Researcher: The target is a porin from Alteromonadales: MKKHAFLLGLSLLSSTVLADNYNTQVDFDYLTVDDFDIIKLEGTYYFDSVTTDNTAWAEAAFMGRNNSASVSYLDFDGAAYALTLGGDYFYNDIFVGLDVTYTDTDYGSSDTNVSGEVGYFFAQNWLVSISGNDEDFSDSLALNTKYIATLADEAFINLEASFLNDDNDFTAAADYYWTAQSSVGVDLSTEDGYNFGLSAQHFFTPAISARLGYMSLDDDDAIVIGLSGRF

The starting binder is a nanobody, numbered sequentially along its chain: QVQLVESGGGLVQPGGSLRLSCAASGISFIILLSGWYRQAPGKQRELVARSISEDNIYYADSVKGRFTISRDNDKSTVYLQMNSLKPEDTAVYYCNILYTYSSSLRVHESWGQGTQVTVSS

Structure prediction before any mutation:
């Protein structure tokens, strides 16, 4: 059993003075399941400054409808990697997202796929979208919704659900923010082999946050640790 | 969602061989781990072999030297070569994988419906 002593002491490391507004976010995630390790590094650039006023800080770019471009790199325990270029575009109440992913394995096989999403805001805080992937368009179709409610000053709830055309599966997630900076969440799915997920997130400063995640599967558990920086 | 279909089971005499196949199909997925489990009547399901990587493979003591797990990533297929079969190898054999989609950190687990292997004279 691996023990992770590297944790929430990051608030003591973040003495950097950064503005509440930001244009760039860098994310690092580490996932482990039964000695298999995945590392993800992602950079996101927002074309207009993202503000955190009157919202959960983790949801600021969604609430502000900030256009972005991103790049991410996934390493699958040295056996494969994936490089993704993405963009999110908001115009009035319309959302369009696109991702292009290149995947390469140790066996010399490679693949490129395109994922797209088109949605509509039925309210400032409520998006409904349809998504799909070019490699299996019919089975990859999903209907998605995201809704964020303000419960009190500095308290929020994020609700997400997806209906998957493949096997008519359903997923749902909820994140409870008891402050703008801190949350816990749960997710459920009818997909085979998935029991539930738990998550937590905290901003130590406007610029530095950490995440913890847990996934319960049929025969295995996965743990995720994440760090993010904003500037 | 990734679906698994096992094949290659059947009836074989002691000392014989069978090759099990497990074909995975689905949307833009990456297999993280793969394995074979078996369940004999009245017994708990047990791990037979599990492949993390080419250099990191587990075999149950009862099958070491006789069984070999392998994978063809181009065909998204996992194999179990079973040699020198014994009556105690009689069970339903299940394929299992852990996978993710290429841009996601969400891990999924999938099981096949099972294929019967019977070893008797």
């Amino acid at each position: 059993m691996k023990k992770h002593a590297f944790l929430l002491g990051l608030s003591l490391l973040s003495s950097t003075v950064l503005a509440d507004n930001y244009n760039t976010q860098v994310d690092f995630d580490y996932l482990t399941v039964d000695d298999f390790d995945i590392i993800k590094l992602e950079g996101t650039y927002y074309f207009d400054s993202v503000t955190t006023d009157n919202t959960a800080w983790a949801e600021a770019a969604f609430m502000g409808r900030n256009n972005s471009a991103s790049v991410s790199y996934l390493d699958f325990d040295g056996a494969a990697y994936a490089l993704t270029l993405g963009g999110d575009y908001f115009y009035n109440d319309i959302f369009v997202g696109l991702d292009v992913t290149y995947t390469d394995t140790d066996y010399g096989s490679s693949d490129t796929n395109v994922s797209g999403e088109v949605g509509y805001f039925f309210a400032q805080n409520w998006l409904v979208s349809i998504s799909g992937n070019d490699e299996d368009f019919s089975d990859s179709l999903a209907l998605n919704t995201k809704y964020i409610a303000t419960l009190a000053d500095e308290a929020f709830i994020n609700l997400e659900a997806s209906f998957l055309n493949d096997d008519n599966d359903f997923t749902a997630a909820a994140d409870y923010y008891w402050t703008a900076q801190s949350s816990v969440g749960v997710d459920l799915s009818t997909e085979d082999g998935y029991n539930f997920g738990l998550s937590a997130q905290h901003f130590f400063t406007p610029a530095i946050s950490a995440r913890l995640g847990y996934m319960s599967l049929d025969d295995d558990d996965a743990i995720v640790i994440g760090l993010s920086g904003r500037f | 969602q990734v679906q698994l279909v096992e094949s290659g089971g059947g009836l074989v005499q002691p000392g014989g061989s069978l090759r099990l196949s497990c074909a995975a199909s689905g949307i833009s997925f990456i297999i993280l781990l793969s394995g074979w489990y078996r369940q004999a009547p009245g017994k708990q399901r047990e791990l037979v072999a599990r492949s993390i990587s080419e250099d990191n493979i587990y075999y149950a003591d009862s099958v070491k030297g006789r069984f070999t797990i392998s994978r063809d990533n181009d065909k998204s297929t996992v194999y179990l070569q079973m040699n020198s079969l014994k009556p105690e190898d009689t069970a339903v054999y299940y394929c299992n994988i852990l996978y993710t989609y290429s841009s996601s950190l969400r891990v999924h687990e999938s099981w096949g419906q099972g294929t019967q292997v019977t070893v008797s004279s």

Where do they meet?

Modeller: On porin strands bordered by acidic loops. In the binder's CDR3, Leu105 and Val107 cover target Leu31, Ile38, Leu74 and Leu217. CDR1 reaches target Phe36 and Phe76, while binder arginines pair with aspartates. These structures and all binding effects are computed rather than measured, and may be mistaken.

Researcher: Do L32A and S103G reduce binding?

Modeller: No, they increase predicted binding, giving the reference for further mutations. In CDR1, Ala32 retains contact with target Phe36. In CDR3, Gly103 only grazes the porin, as serine did. Glycine may ease the loop's fit, but neither mutation is isolated.

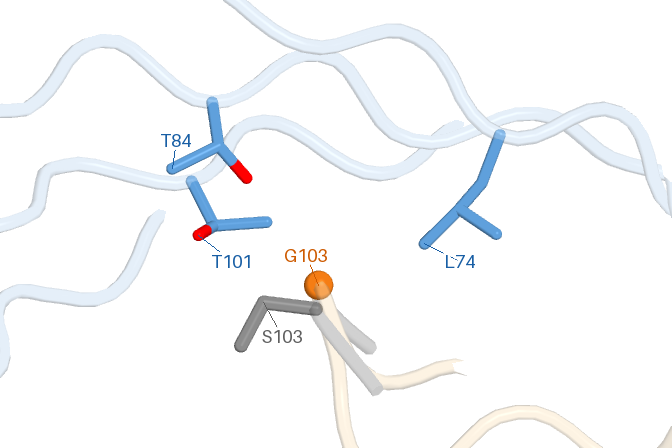
S103G beside target Leu74, Thr84 and Thr101, with old side chains gray, new ones orange and target residues blue. In every panel, a dashed line is a polar contact in that particular model; the discussion ignores those that don't recur across predictions.

Researcher: Do R50N, I52L, G103L and S104V strengthen the hold?

Modeller: No, modelled binding weakens, so the reference stays. In CDR2, Asn50 loses arginine's salt bridge to target Asp34, and Leu52 loses packing against target Phe36. Binder Leu103 gains target Thr101, apparently too little compensation.

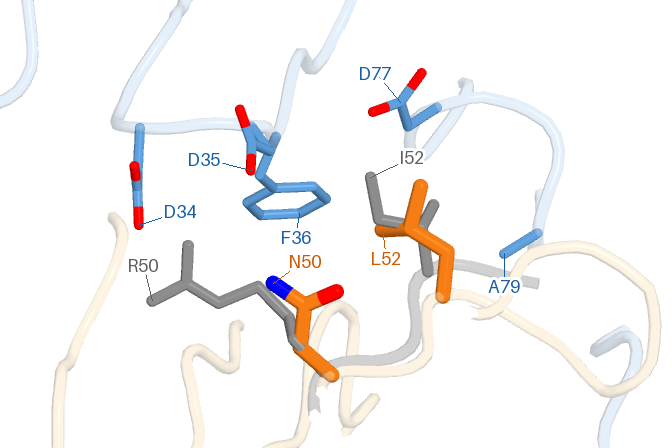
I52L and R50N near target Asp34, Phe36 and Asp77.

Researcher: Would G103R with L105V mature affinity?

Modeller: No, predicted affinity erodes sharply. Binder Arg103 gains a salt bridge to target Asp99, but Val105 gives up target Asp29, Leu31 and Ile38, keeping only Lys40. Valine is probably too short for that patch.

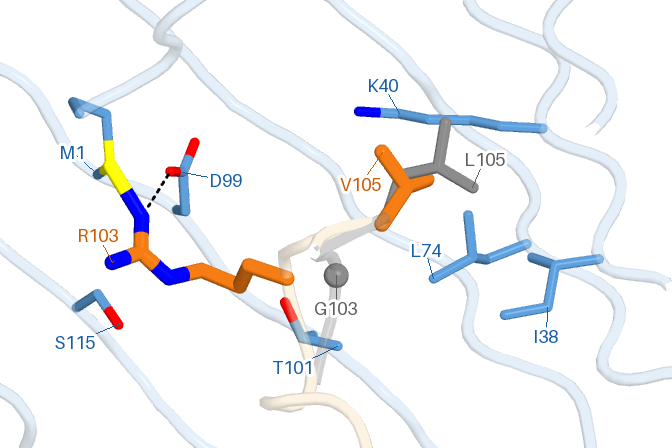
L105V and G103R near target Ile38, Lys40 and Asp99.

Researcher: Do A32L, S102P, H108S and E109N reduce binding?

Modeller: No, computed binding increases, and this becomes the reference. The restored Leu32 touches target Phe36 and Phe76. In CDR3, Asn109 keeps a backbone hydrogen bond to target Gly193 while removing a negative charge beside target Asp219 and Asp220, plausibly relieving repulsion. Binder Pro102 trades hydrogen bonds for packing against target Asn113, and Ser108 makes lighter contact than histidine did.

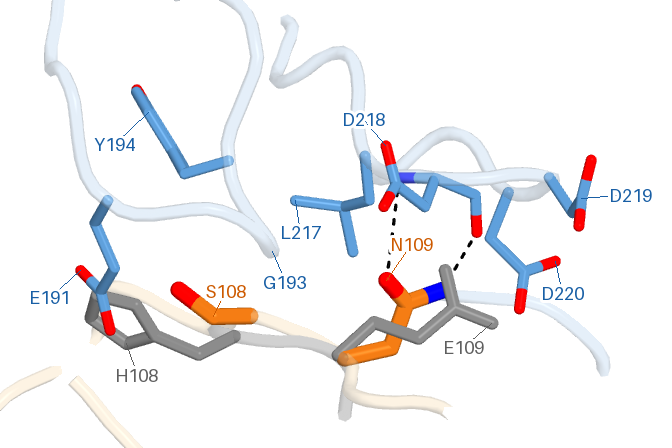
E109N and H108S near target Glu191, Asp219 and Asp220.

Researcher: Do I27L, D55N, Y101E and S108K tighten the hold?

Modeller: No, predicted binding stays roughly level, and the reference stands. Binder Lys108 gains a salt bridge to target Glu191, while Glu101 loses tyrosine's hydrogen bond to it, perhaps an even trade. Binder Leu27 keeps isoleucine's partners, and position 55 remains out of contact.

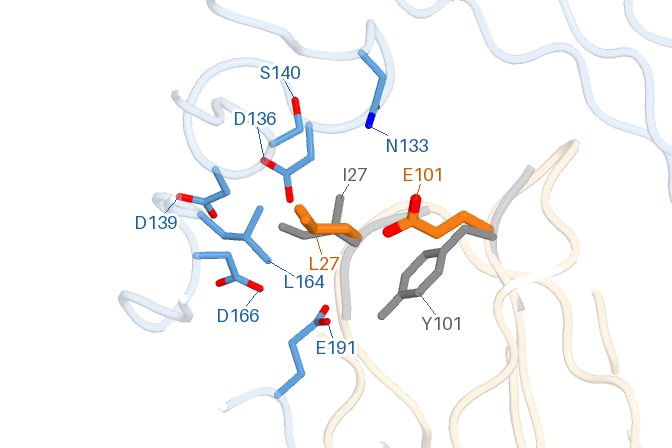
I27L and Y101E near target Asp136, Asp166 and Glu191.

Researcher: Would I27L, E54F, S104D and L105K count as affinity-maturing?

Modeller: No, expected affinity falls steeply. No reliable pose emerges, so the new contacts are unknown. Putting lysine's charge where binder Leu105 met target Leu31, Ile38 and Leu74 is one possible cause.

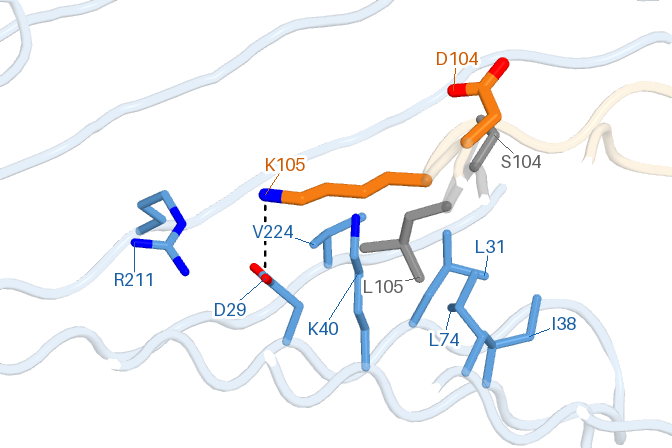
L105K and S104D with target Leu31, Ile38 and Leu74.

Researcher: Do S28E, L33N, T100S and R106K reduce binding?

Modeller: Yes, in the predictions they do. In CDR1, Ser28 hydrogen-bonded to a polar cluster, whereas Glu28 brings like charge near target Asp111 and Glu135. Binder Asn33 also loses leucine's contact with target Phe36. The conservative CDR3 mutations keep most of their partners.

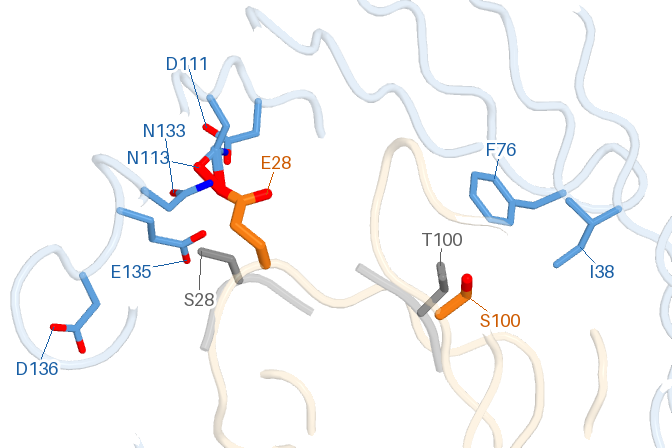
S28E and T100S near target Phe76, Asp111 and Glu135.

Researcher: Do I27D, Y101R, R106K and V107G strengthen the grip?

Modeller: No, modelled binding is far weaker, and the binder's placement is uncertain. Judging from the reference, binder Asp27 would face target Asp136, Asp139 and Asp166, while Gly107 would leave target Leu31 and Leu217 without valine's cover.

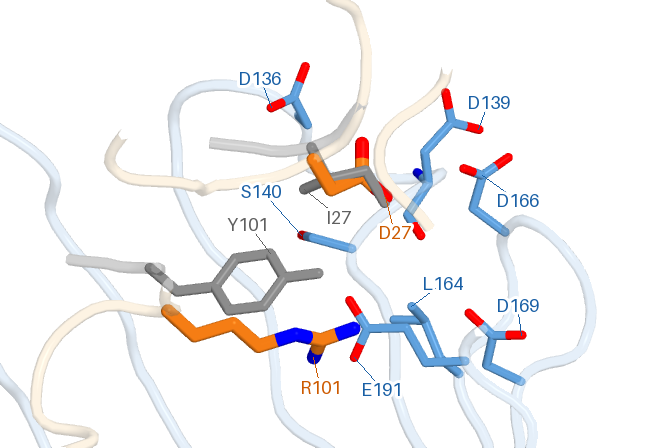
I27D and Y101R laid onto the reference pose, near target Asp136, Asp166 and Glu191.

Researcher: Is the step with I27F, R50L, Y99F and S104E affinity-maturing?

Modeller: No, predicted affinity erodes greatly. Binder Leu50 loses the salt bridge to target Asp34, and Phe99, lacking tyrosine's hydroxyl, loses the hydrogen bond to target Glu191. The bulkier Phe27 gains target Asn133 but leaves Asp139 and Asp166.

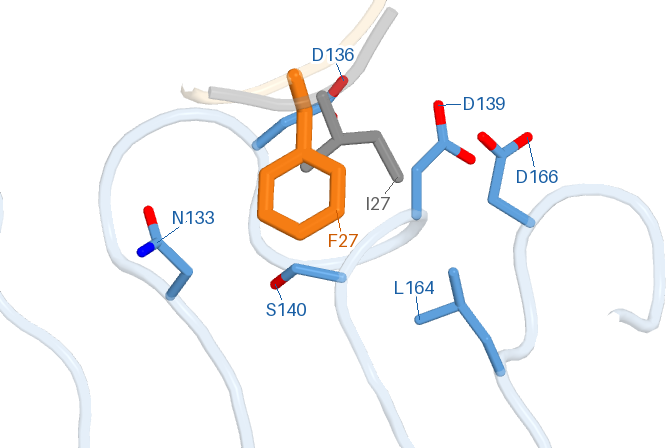
I27F near target Asn133, Asp136 and Ser140.

Researcher: Do R50K, L105F, V107I and S108T reduce binding?

Modeller: Yes, computed binding drops a long way. Yet binder Lys50 keeps the salt bridge, Phe105 and Ile107 touch more of the porin, and Thr108 bonds to its backbone. Binder Ser28 loses some hydrogen bonds, but the contacts don't readily explain so large a fall.

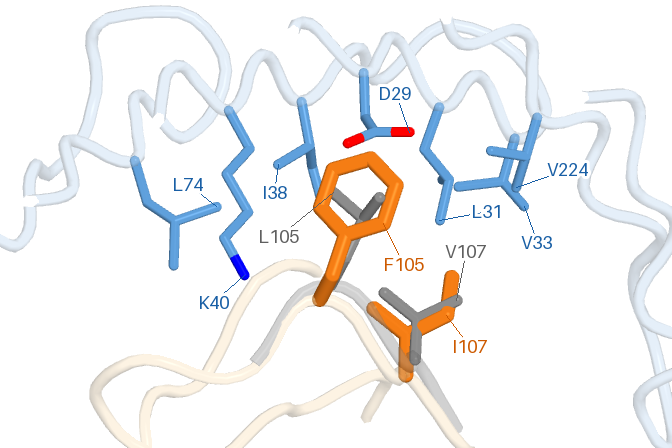
L105F and V107I near target Leu31, Val33 and Ile38.

Researcher: Do P102S and L105W strengthen the hold?

Modeller: No, predicted binding gets much weaker. Binder Trp105 reaches target Val224 but loses Lys40, and Ser102 only brushes target Thr101 and Asn113, where proline nestled. Earlier references carried Ser102, so tryptophan's bulk is the likelier cause, though that is unproven.

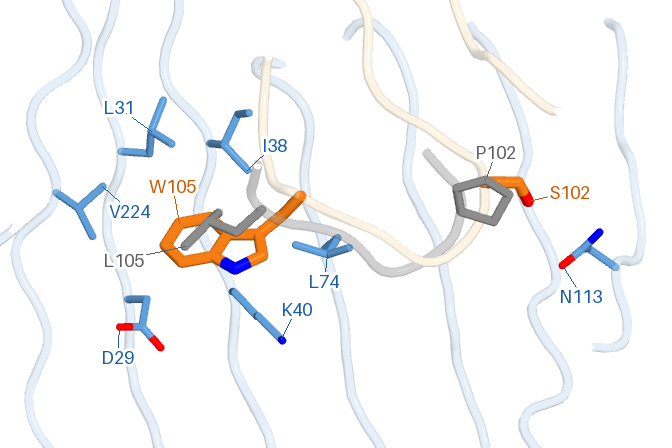
L105W and P102S near target Lys40, Asn113 and Val224.

Researcher: Would I31T, L33I, I52Y and I57K mature affinity?

Modeller: Yes, predicted affinity improves, making this the reference. Binder Tyr52 keeps isoleucine's contact with target Phe36, adds Asp35 and hydrogen-bonds to Asp34. A ring bearing a hydroxyl seems suited to this aromatic and acidic edge. Binder Ile33 adds target Val33, while positions 31 and 57 make no lasting contact. No single mutation can be credited.

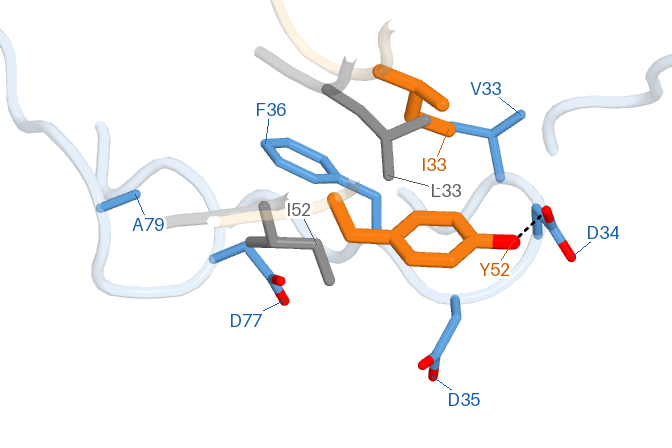
I52Y and L33I near target Val33, Asp34 and Phe36.

Researcher: Do Y52K, N56H, R106L and S108F reduce binding?

Modeller: Yes, modelled binding declines. Binder Lys52 trades the hydrogen bond to target Asp34 for a salt bridge to Asp77, and His56 loses asparagine's bond to target Asp35. Binder Leu106 and Phe108 both give up polar bonds to target Glu191, which their added packing apparently cannot replace.

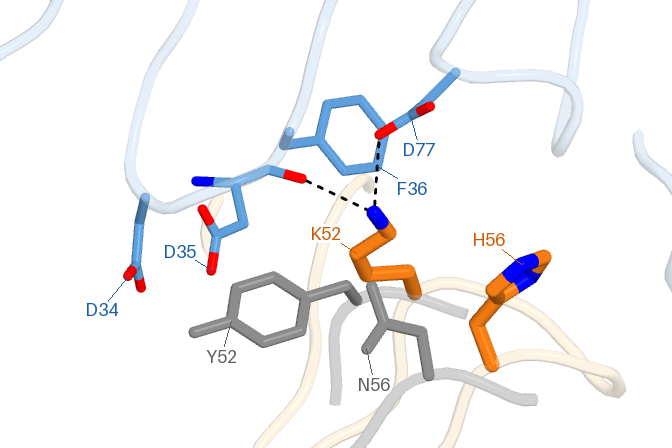
Y52K and N56H near target Asp34, Asp35 and Asp77.

Researcher: Do S28K, L32R, R106S and N109F strengthen the grip?

Modeller: No, expected binding is far weaker, with no dependable pose. Binder Arg32 would put charge against target Phe36, Ile38 and Phe76, and Ser106 would forfeit the salt bridge to target Glu191, though neither explanation is certain.

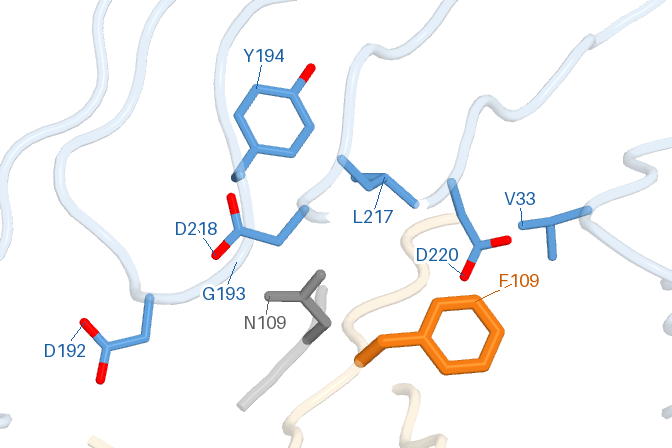
N109F with target Gly193, Tyr194 and Asp218.

Researcher: Would I30R, R50K, T100I and V107R be affinity-maturing?

Modeller: No, predicted affinity erodes severely, and the binder finds no settled position. Binder Ile30 lay against target Phe76, and Val107 against target Leu31, Met215 and Leu217. Arginine probably suits neither hydrophobic patch, despite the acidic surroundings.

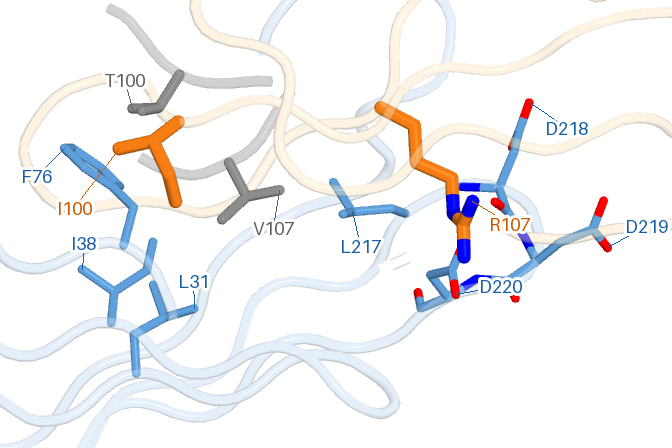
V107R and T100I laid onto the reference pose, near target Leu31, Phe76 and Leu217.

Researcher: Which design comes out best?

Modeller: The reference from the twelfth step, predicted to bind far better than the start. It carries I31T, L33I, I52Y, I57K, S102P, S103G, H108S and E109N: QVQLVESGGGLVQPGGSLRLSCAASGISFITLISGWYRQAPGKQRELVARSYSEDNKYYADSVKGRFTISRDNDKSTVYLQMNSLKPEDTAVYYCNILYTYPGSLRVSNSWGQGTQVTVSS

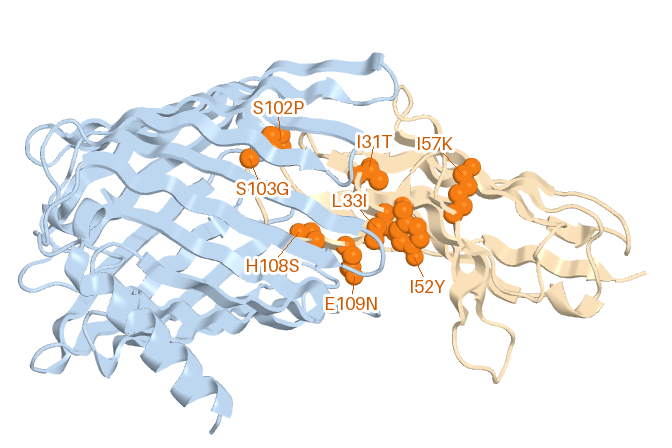
The final complex, with the target pale blue, the binder pale orange and the changed side chains as orange spheres.

Researcher: What does this target want from a binder?

Modeller: The predictions favor medium-sized hydrophobic side chains over the strands: binder Leu105 and Val107 around target Leu31, and binder Ile30, Leu32 and Ile33 around target Phe36 and Phe76. Binder Ile27 supplies further packing near target Asp136.

Along the acidic loops, they favor salt bridges from binder Arg50 and Arg106, and neutral hydrogen-bonding residues such as binder Ser28, Tyr52, Asn56, Tyr99 and Asn109.

They argue against acids at binder positions 27, 28 and 109, charges on the hydrophobic patches, and shrinking or enlarging Leu105. Because every step combines mutations, each of these preferences remains an inference.